Researcher: The target is a BMC domain-containing protein from Clostridium.

Target sequence: MNKSIGIIETLGYTAALIAADMMLKMAYVDIVKIETIGSGLVSTIIEGDIESVKVALEVGAEAARSSGELIGIHSIAKPLLDLKHEVL

Starting nanobody: QVQLQESGGGSVQAGGSLKLSCAASGRTFNINSMGWFRQAPGQDREFVATIYWDGSTYYADSVKGRFTISRDNAKNTGYLQMNSLKPEDTAVYYCAAMLIDWDDDISITRYWGQGTQVTVSS

Folding the sequences together gives this model.
């Protein structure tokens, strides 16, 4: 099943967990991974249909801002083609 | 492997401008975002700005309105235009690239440049 992807990046694991909790409560998305990168940077990957992903990222970003530092959010619509062949 | 090389750092008086460049080489086709972080002596690395492949940009509050991030996809190069520089902007600036691997599992890999010094004098 092809699903759209959302990425939310925060400083601090606590902000990432709070954002993930809010996203799961407020939208039909799954957490694919929560990856910590040194210096406190945490990337959280979600999947779902594109509208659910966008809703999740909005509520997650709000939760992250209120509890820590939000670096950014980004969504990628479900790939219809193999993306590694289309990147220049 | 992706290699990142920063350039454009240097010394400038408060109120001045600098433009940093980050050239990416190697297997660059998966770069989803390029960003800038900075680290002053005795402090943790802090987020400055990021630009995603779809053109979306995000800035730290401390630089919003003064810094502009951009990129040239044909050259695999990101840029940070820094205007109205303040002594508080003095730091080593690091370029970072985030790659998404779509193979078996979705995973994120981040590469860092070696850093370029920016010094802003009063």
């Amino acid at each position: 099943m092809n699903k759209s992807i959302g990425i939310i990046e925060t400083l601090g694991y606590t902000a990432a967990l709070i954002a993930a909790d809010m996203m799961l409560k407020m939208a039909y998305v799954d957490i694919v991974k929560i990856e910590t990168i040194g210096s406190g940077l945490v990337s959280t990957i979600i999947e779902g249909d594109i509208e659910s992903v966008k809703v999740a990222l909005e509520v997650g970003a709000e939760a992250a801002r209120s509890s820590g530092e939000l670096i950014g959010i980004h969504s990628i619509a479900k790939p219809l083609l193999d993306l590694k062949h289309e990147v220049l | 492997q992706v290699q990142l090389q920063e350039s454009g750092g240097g010394s400038v008086q408060a109120g001045g401008s600098l433009k940093l460049s980050c050239a990416a080489s190697g297997r660059t086709f998966n770069i989803n975002s390029m960003g800038w972080f900075r680290q002053a002596p005795g402090q943790d690395r802090e987020f400055v700005a990021t630009i995603y492949w779809d053109g979306s940009t995000y800035y730290a509050d401390s630089v919003k309105g003064r810094f502009t991030i951009s990129r040239d996809n044909a050259k695999n190069t990101g840029y940070l235009q820094m205007n109205s520089l303040k002594p508080e902007d003095t730091a080593v600036y690091y370029c970072a690239a985030m790659l998404i691997d779509w193979d078996d599992d979705i995973s994120i890999t981040r590469y860092w440049g070696q850093g370029t010094q920016v010094t802003v004098s009063s």

Modeller: Every structure and binding outcome here is a computed prediction, with no experiment behind it.

Researcher: The first candidate has D54S in CDR2 and I108M in CDR3. Binder D54 touches and hydrogen-bonds to target H74, while I108 rests against target I45. What happens?

Modeller: Predicted binding is essentially unchanged, so the starting sequence remains the working design. S54 keeps the hydrogen bond, and M108 reaches target K33 and E35 as well as I45, without evident benefit.

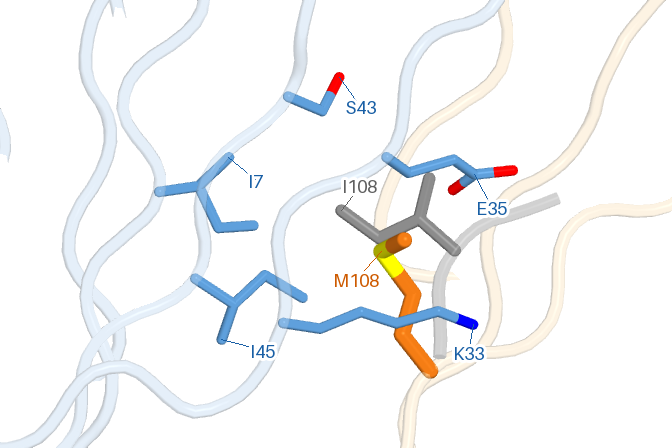
I108M near target K33, E35 and I45, with the old side chain gray, the new one orange and target residues blue. Throughout, dashed lines are the polar contacts of just the one model drawn; the discussion ignores those that don't recur across predictions.

Researcher: What about Y52H with Y58I in CDR2? Y52 hydrogen-bonds to target E9 and touches H74. Y58 lies against target G72 and I73, hydrogen-bonding to the latter's backbone.

Modeller: The pair is predicted to bind worse and has no reliable pose. Either lost tyrosine could be responsible.

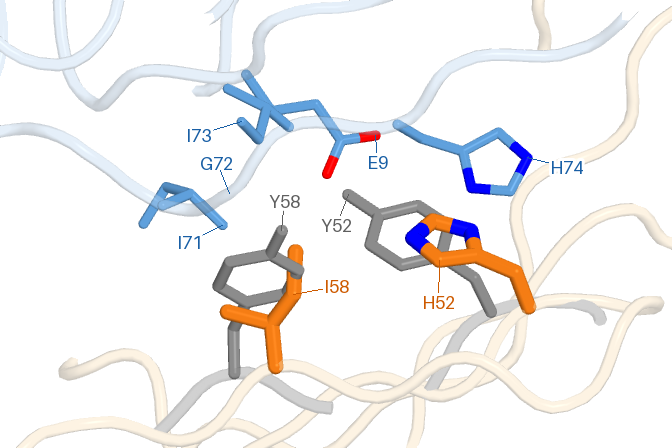
Y52H and Y58I beside target E9, G72, I73 and H74.

Researcher: And N32G in CDR1 with Y52F? N32 grazes target I7, H74 and I76, and Y52 supplies the bond to target E9.

Modeller: Predicted binding stays about level, and neither is kept. The pose shifts, G32 skims target H74, and F52 still packs against it. The ring may matter more than its hydroxyl.

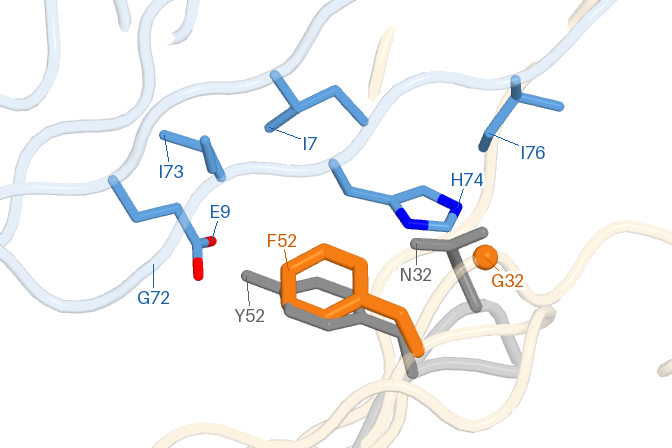
Y52F and N32G near target I7, E9, H74 and I76.

Researcher: Y52R alone puts a positive charge where the tyrosine meets target E9 and H74. How does that fare?

Modeller: It underperforms in silico, with no dependable placement. A possible charge pairing with target E9 apparently cannot replace the aromatic ring.

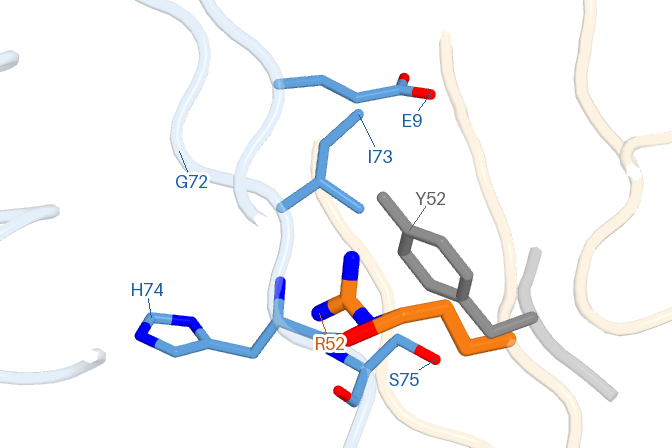
Y52R beside target E9 and H74.

Researcher: What of I108L with R110D in CDR3, where the old residues contact target I45 and I37 respectively?

Modeller: Predicted binding is reduced, and the pose is uncertain. Aspartate near the acidic target E9 and E35 could be repelled, though the two substitutions are not separated here.

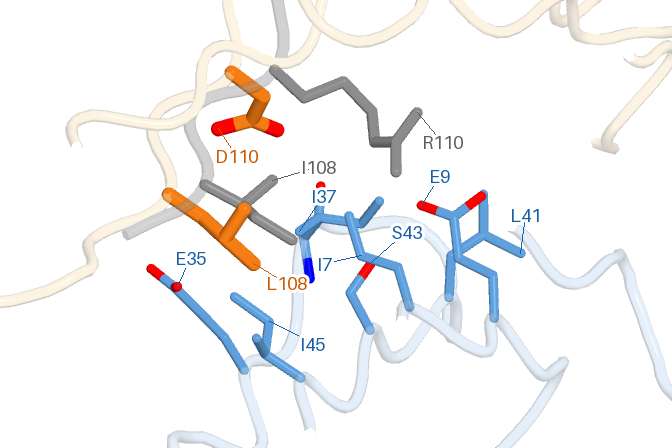
I108L and R110D among target E9, E35, I37 and I45.

Researcher: And N32D alone, replacing the asparagine that brushes target I7, H74 and I76?

Modeller: It is predicted to bind better and becomes the working design. D32 hydrogen-bonds to target H74. The carboxylate probably accepts a bond from histidine more readily than the similarly sized amide does.

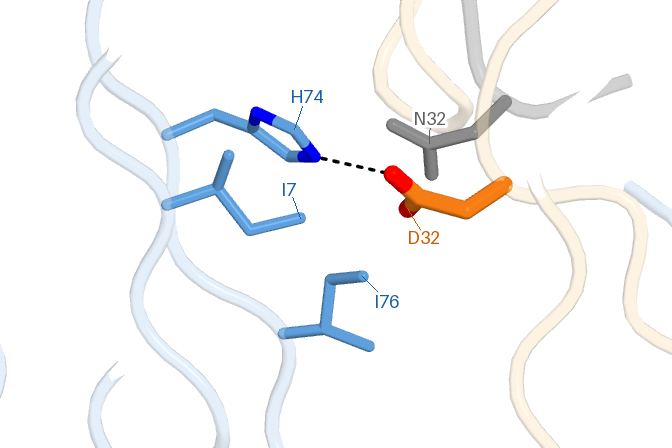
N32D near target I7, H74 and I76.

Researcher: Binder Y58 now rests on target I71 and G72 and bonds to the I73 backbone. What does Y58R do?

Modeller: It is less likely to bind, by the model. R58 only skims those residues, the pose moves, and binder Y52 loses its bond to target E9. A long, charged side chain seems ill-suited to this largely nonpolar patch.

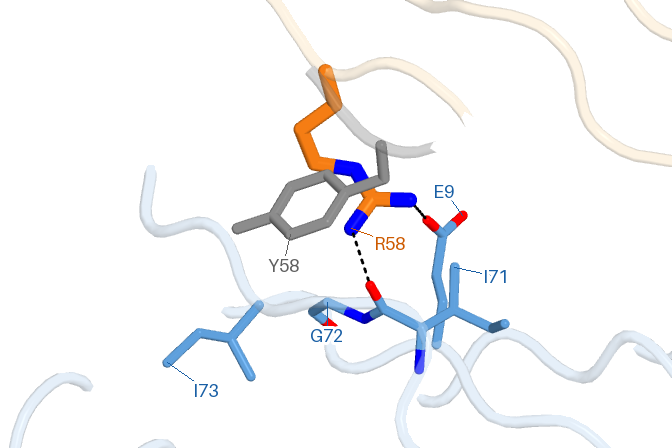
Y58R beside target I71, G72 and I73.

Researcher: How about Y52D with R110K? Y52 meets target E9 and H74. R110 now forms a salt bridge with target E9, hydrogen-bonds to S43 and touches I37.

Modeller: Predicted binding is greatly reduced, with no credible pose. Aspartate removes the ring and may repel target E9, while lysine may not reproduce arginine's contacts.

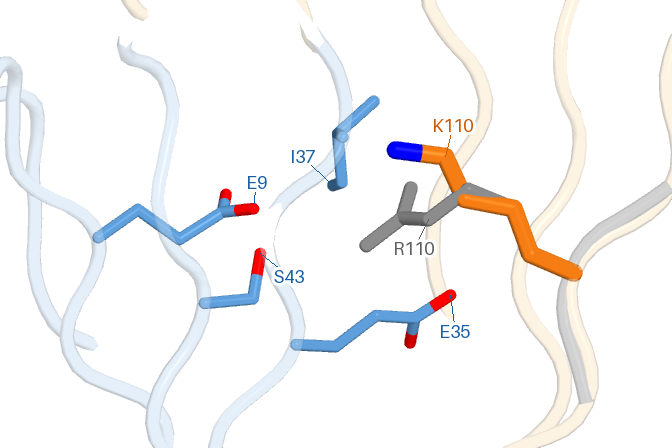
R110K laid onto the earlier design's pose, near target E9, I37 and S43.

Researcher: W53D replaces a CDR2 tryptophan lying against target I76. What follows?

Modeller: Predicted binding hardly moves, so W53 stays. D53 only brushes target H74, but binder I100 now packs against target I76, which may compensate.

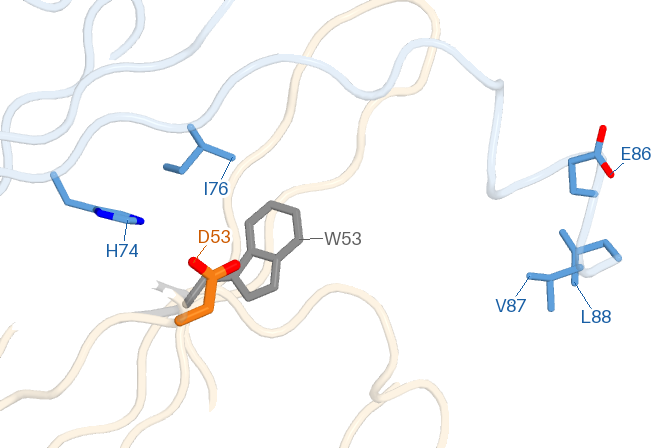
W53D near target H74 and I76.

Researcher: What about F29S with Y52R? F29, in CDR1, has no lasting target contact, while Y52 engages target E9 and H74.

Modeller: This candidate is predicted to bind far worse and cannot be placed reliably. That fits Y52R alone, although losing F29 might also disturb its loop.

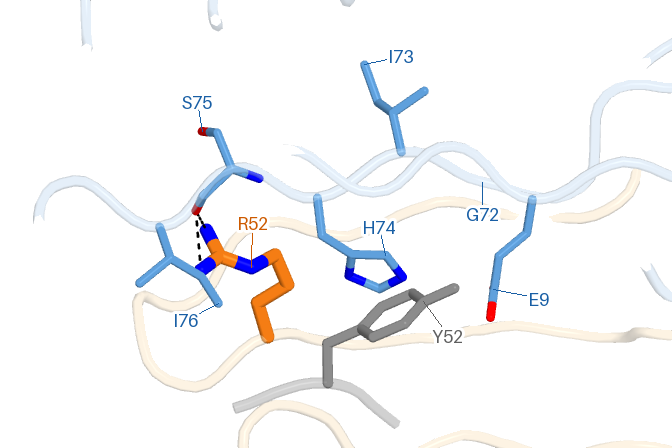
Y52R near target E9, G72 and H74.

Researcher: And I106T with R110K, both in CDR3? I106 sits against target I5, and R110 contacts target E9, I37 and S43.

Modeller: It underperforms by a wide margin in silico, leaving no trustworthy pose. Threonine offers less nonpolar surface, and lysine keeps the charge without arginine's flat, multiply bonding tip. Either could matter.

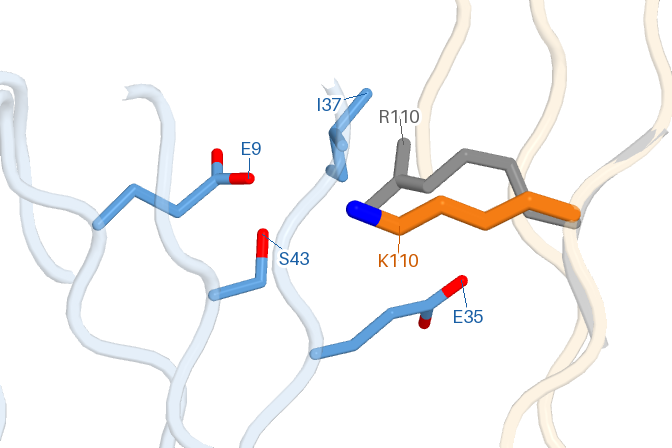
R110K overlaid on the earlier design's pose, beside target E9, E35, I37 and S43.

Researcher: Take I31D in CDR1 with R110T. I31 has no regular partner, whereas R110 has target E9, I37 and S43.

Modeller: Predicted binding is reduced. D31 reaches target I76, but T110 merely grazes target E35, and binder D32 loses its bond to target H74. Those losses plausibly outweigh the new contact.

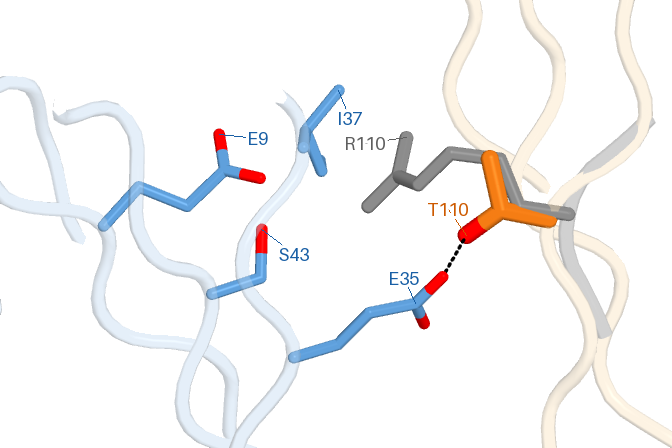
R110T among target E9, E35, I37 and S43.

Researcher: What of N30S in CDR1 with Y58G? N30 makes no consistent contact. Y58 covers target I71 and G72 and bonds to the I73 backbone.

Modeller: It outperforms the working design in silico, and both substitutions carry forward. S30 remains unengaged and G58 hardly reaches target I71, yet binder framework R45 gains a backbone-to-backbone hydrogen bond with target S39. Removing the ring may let the framework settle closer, but neither substitution can be credited alone.

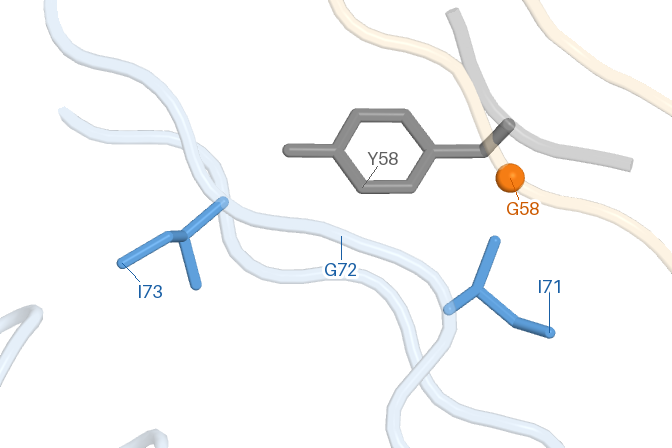
Y58G beside target I71, G72 and I73.

Researcher: And S107T with I108L in CDR3? S107 has no stable contact. I108 touches target I45 and bonds through its backbone to target K33.

Modeller: Predicted binding is improved, and both join the working design. T107 stays unengaged, while L108 lightly brushes target I5, I7, I45 and I76. Binder M98 loses its packing against target I7, and R110 its bonds to target E9 and S43. These contacts do not explain the gain.

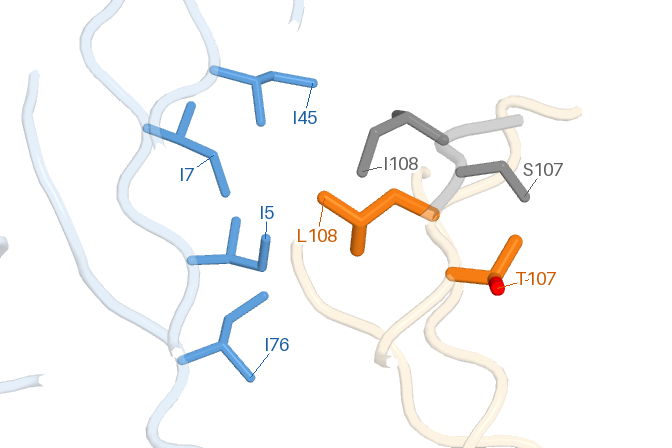
I108L and S107T near target I5, I7, I45 and I76.

Researcher: How does Y52Q with D104S fare? Y52 now lies against target E9, G72 and H74, still bonding to E9. D104, in CDR3, grazes target N2.

Modeller: It is far less likely to bind, by the model, and the pose is unresolved. Glutamine can hydrogen-bond, but probably cannot replace the ring's packing.

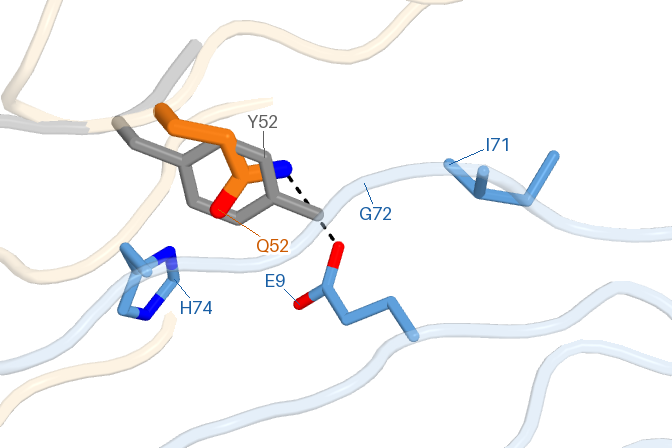
Y52Q beside target E9, G72 and H74.

Researcher: Y52L changes that same tyrosine, here with D105S at a CDR3 position lacking steady contact. What is the result?

Modeller: Predicted binding falls sharply, with no convincing pose. Hydrophobicity alone seems insufficient at binder position 52, though D105S may contribute.

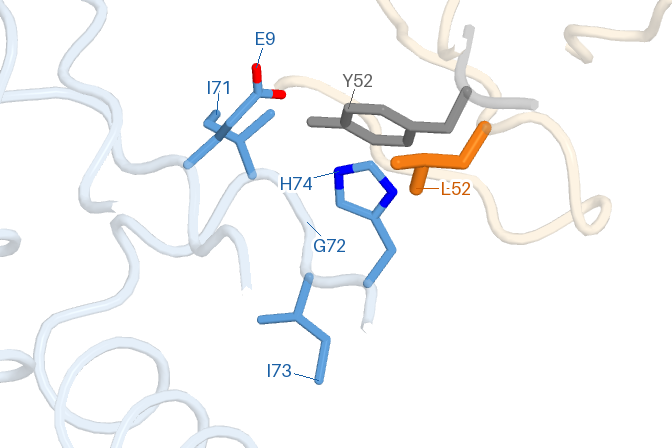
Y52L beside target E9, G72 and H74.

Researcher: And Y52W with D105G, enlarging the ring against target E9, G72 and H74 while replacing the unengaged aspartate?

Modeller: It is predicted to bind much worse. W52 touches target I7, E9, H74 and I76, bonding to E9 and H74, and binder R110 gains a salt bridge with target E35. However, the pose shifts and binder D32 loses its hold on target H74. The larger ring may displace it, or glycine may loosen CDR3.

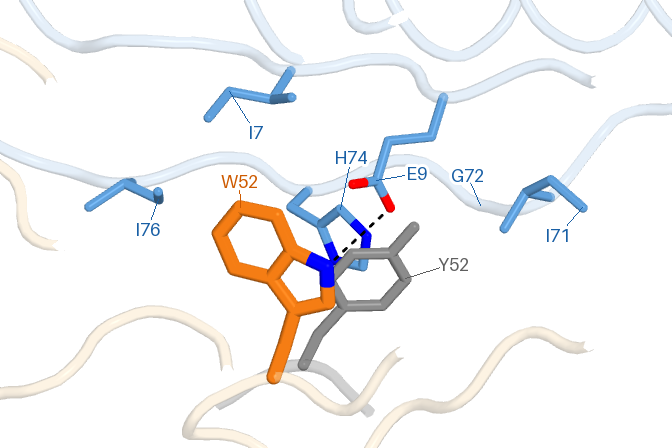
Y52W among target I7, E9, H74 and I76.

Researcher: What about D104E with I106N? D104 skims target N2, and I106 rests on target I5.

Modeller: The pair underperforms in silico. E104 has no lasting contact and N106 only grazes target K78, although binder L108 now packs against target I5 and R110 regains its salt bridge with target E9. Losing the nonpolar isoleucine is a plausible cause.

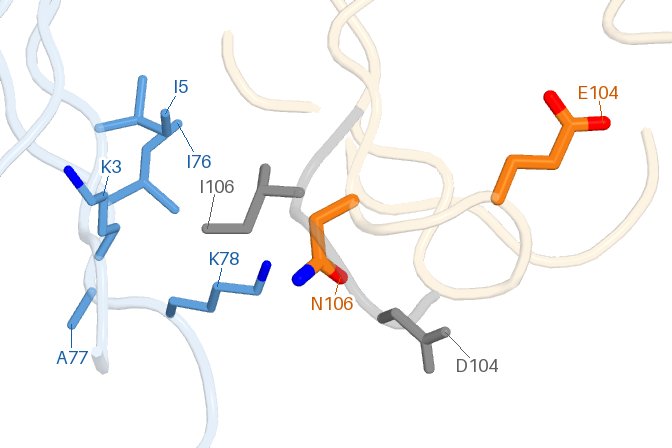
I106N and D104E near target K3, I5 and K78.

Researcher: And G58K with D104I, where the old residues lightly touch target I71 and N2 respectively?

Modeller: Predicted binding is greatly reduced, and no reliable pose emerges. Lysine may crowd the patch around target I71, echoing Y58R, but D104I could share the blame.

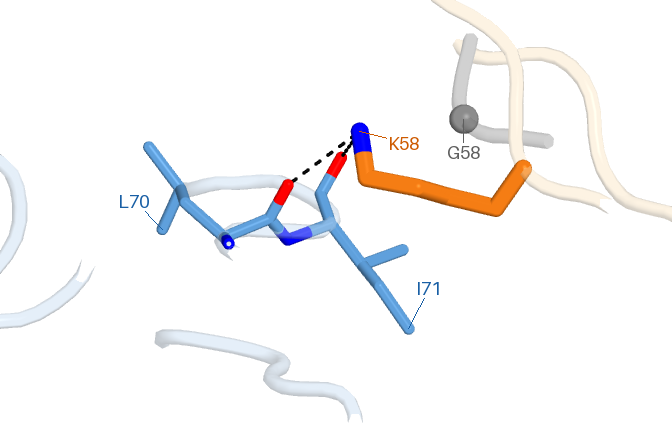
G58K beside target L70 and I71.

Researcher: Which design comes out best overall?

Modeller: The one carrying N30S, N32D, Y58G, S107T and I108L. It is predicted to bind far better than the start, with a confidently modelled interface.

Final sequence: QVQLQESGGGSVQAGGSLKLSCAASGRTFSIDSMGWFRQAPGQDREFVATIYWDGSTGYADSVKGRFTISRDNAKNTGYLQMNSLKPEDTAVYYCAAMLIDWDDDITLTRYWGQGTQVTVSS

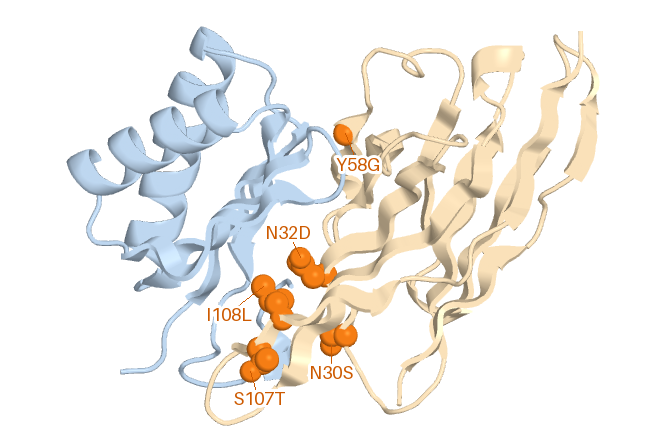
The whole final complex, with the target pale blue, the binder pale orange and side chains that differ from the start as orange spheres.

Researcher: What does this target want from a binder?

Modeller: The predictions favor a few polar anchors amid broad nonpolar packing on the target's strands. Binder position 32 suits aspartate, bonding to target H74. Position 52 suits a six-membered aromatic ring: tyrosine also bonds to target E9, and phenylalanine is tolerated alongside N32G.

Around them, binder I100 and W102 cover target I76, binder I106 meets target I5, and binder R110 rests on target I37. The framework contributes too, with F37, F47 and W112 spanning target I37, L41 and I71, and binder R45 bonding to target S39. Binder W53 contacts target H74 and the S75 backbone, though it appears replaceable in an earlier design.

The predictions also favor glycine at binder position 58 and leucine at 108, each seen only in paired substitutions. They disfavor charged, aliphatic, smaller polar or oversized replacements at 52, and long positive side chains at 58. On paired evidence alone, they also argue against making 106 polar or replacing R110, even with lysine, although its salt bridge with target E9 appears dispensable.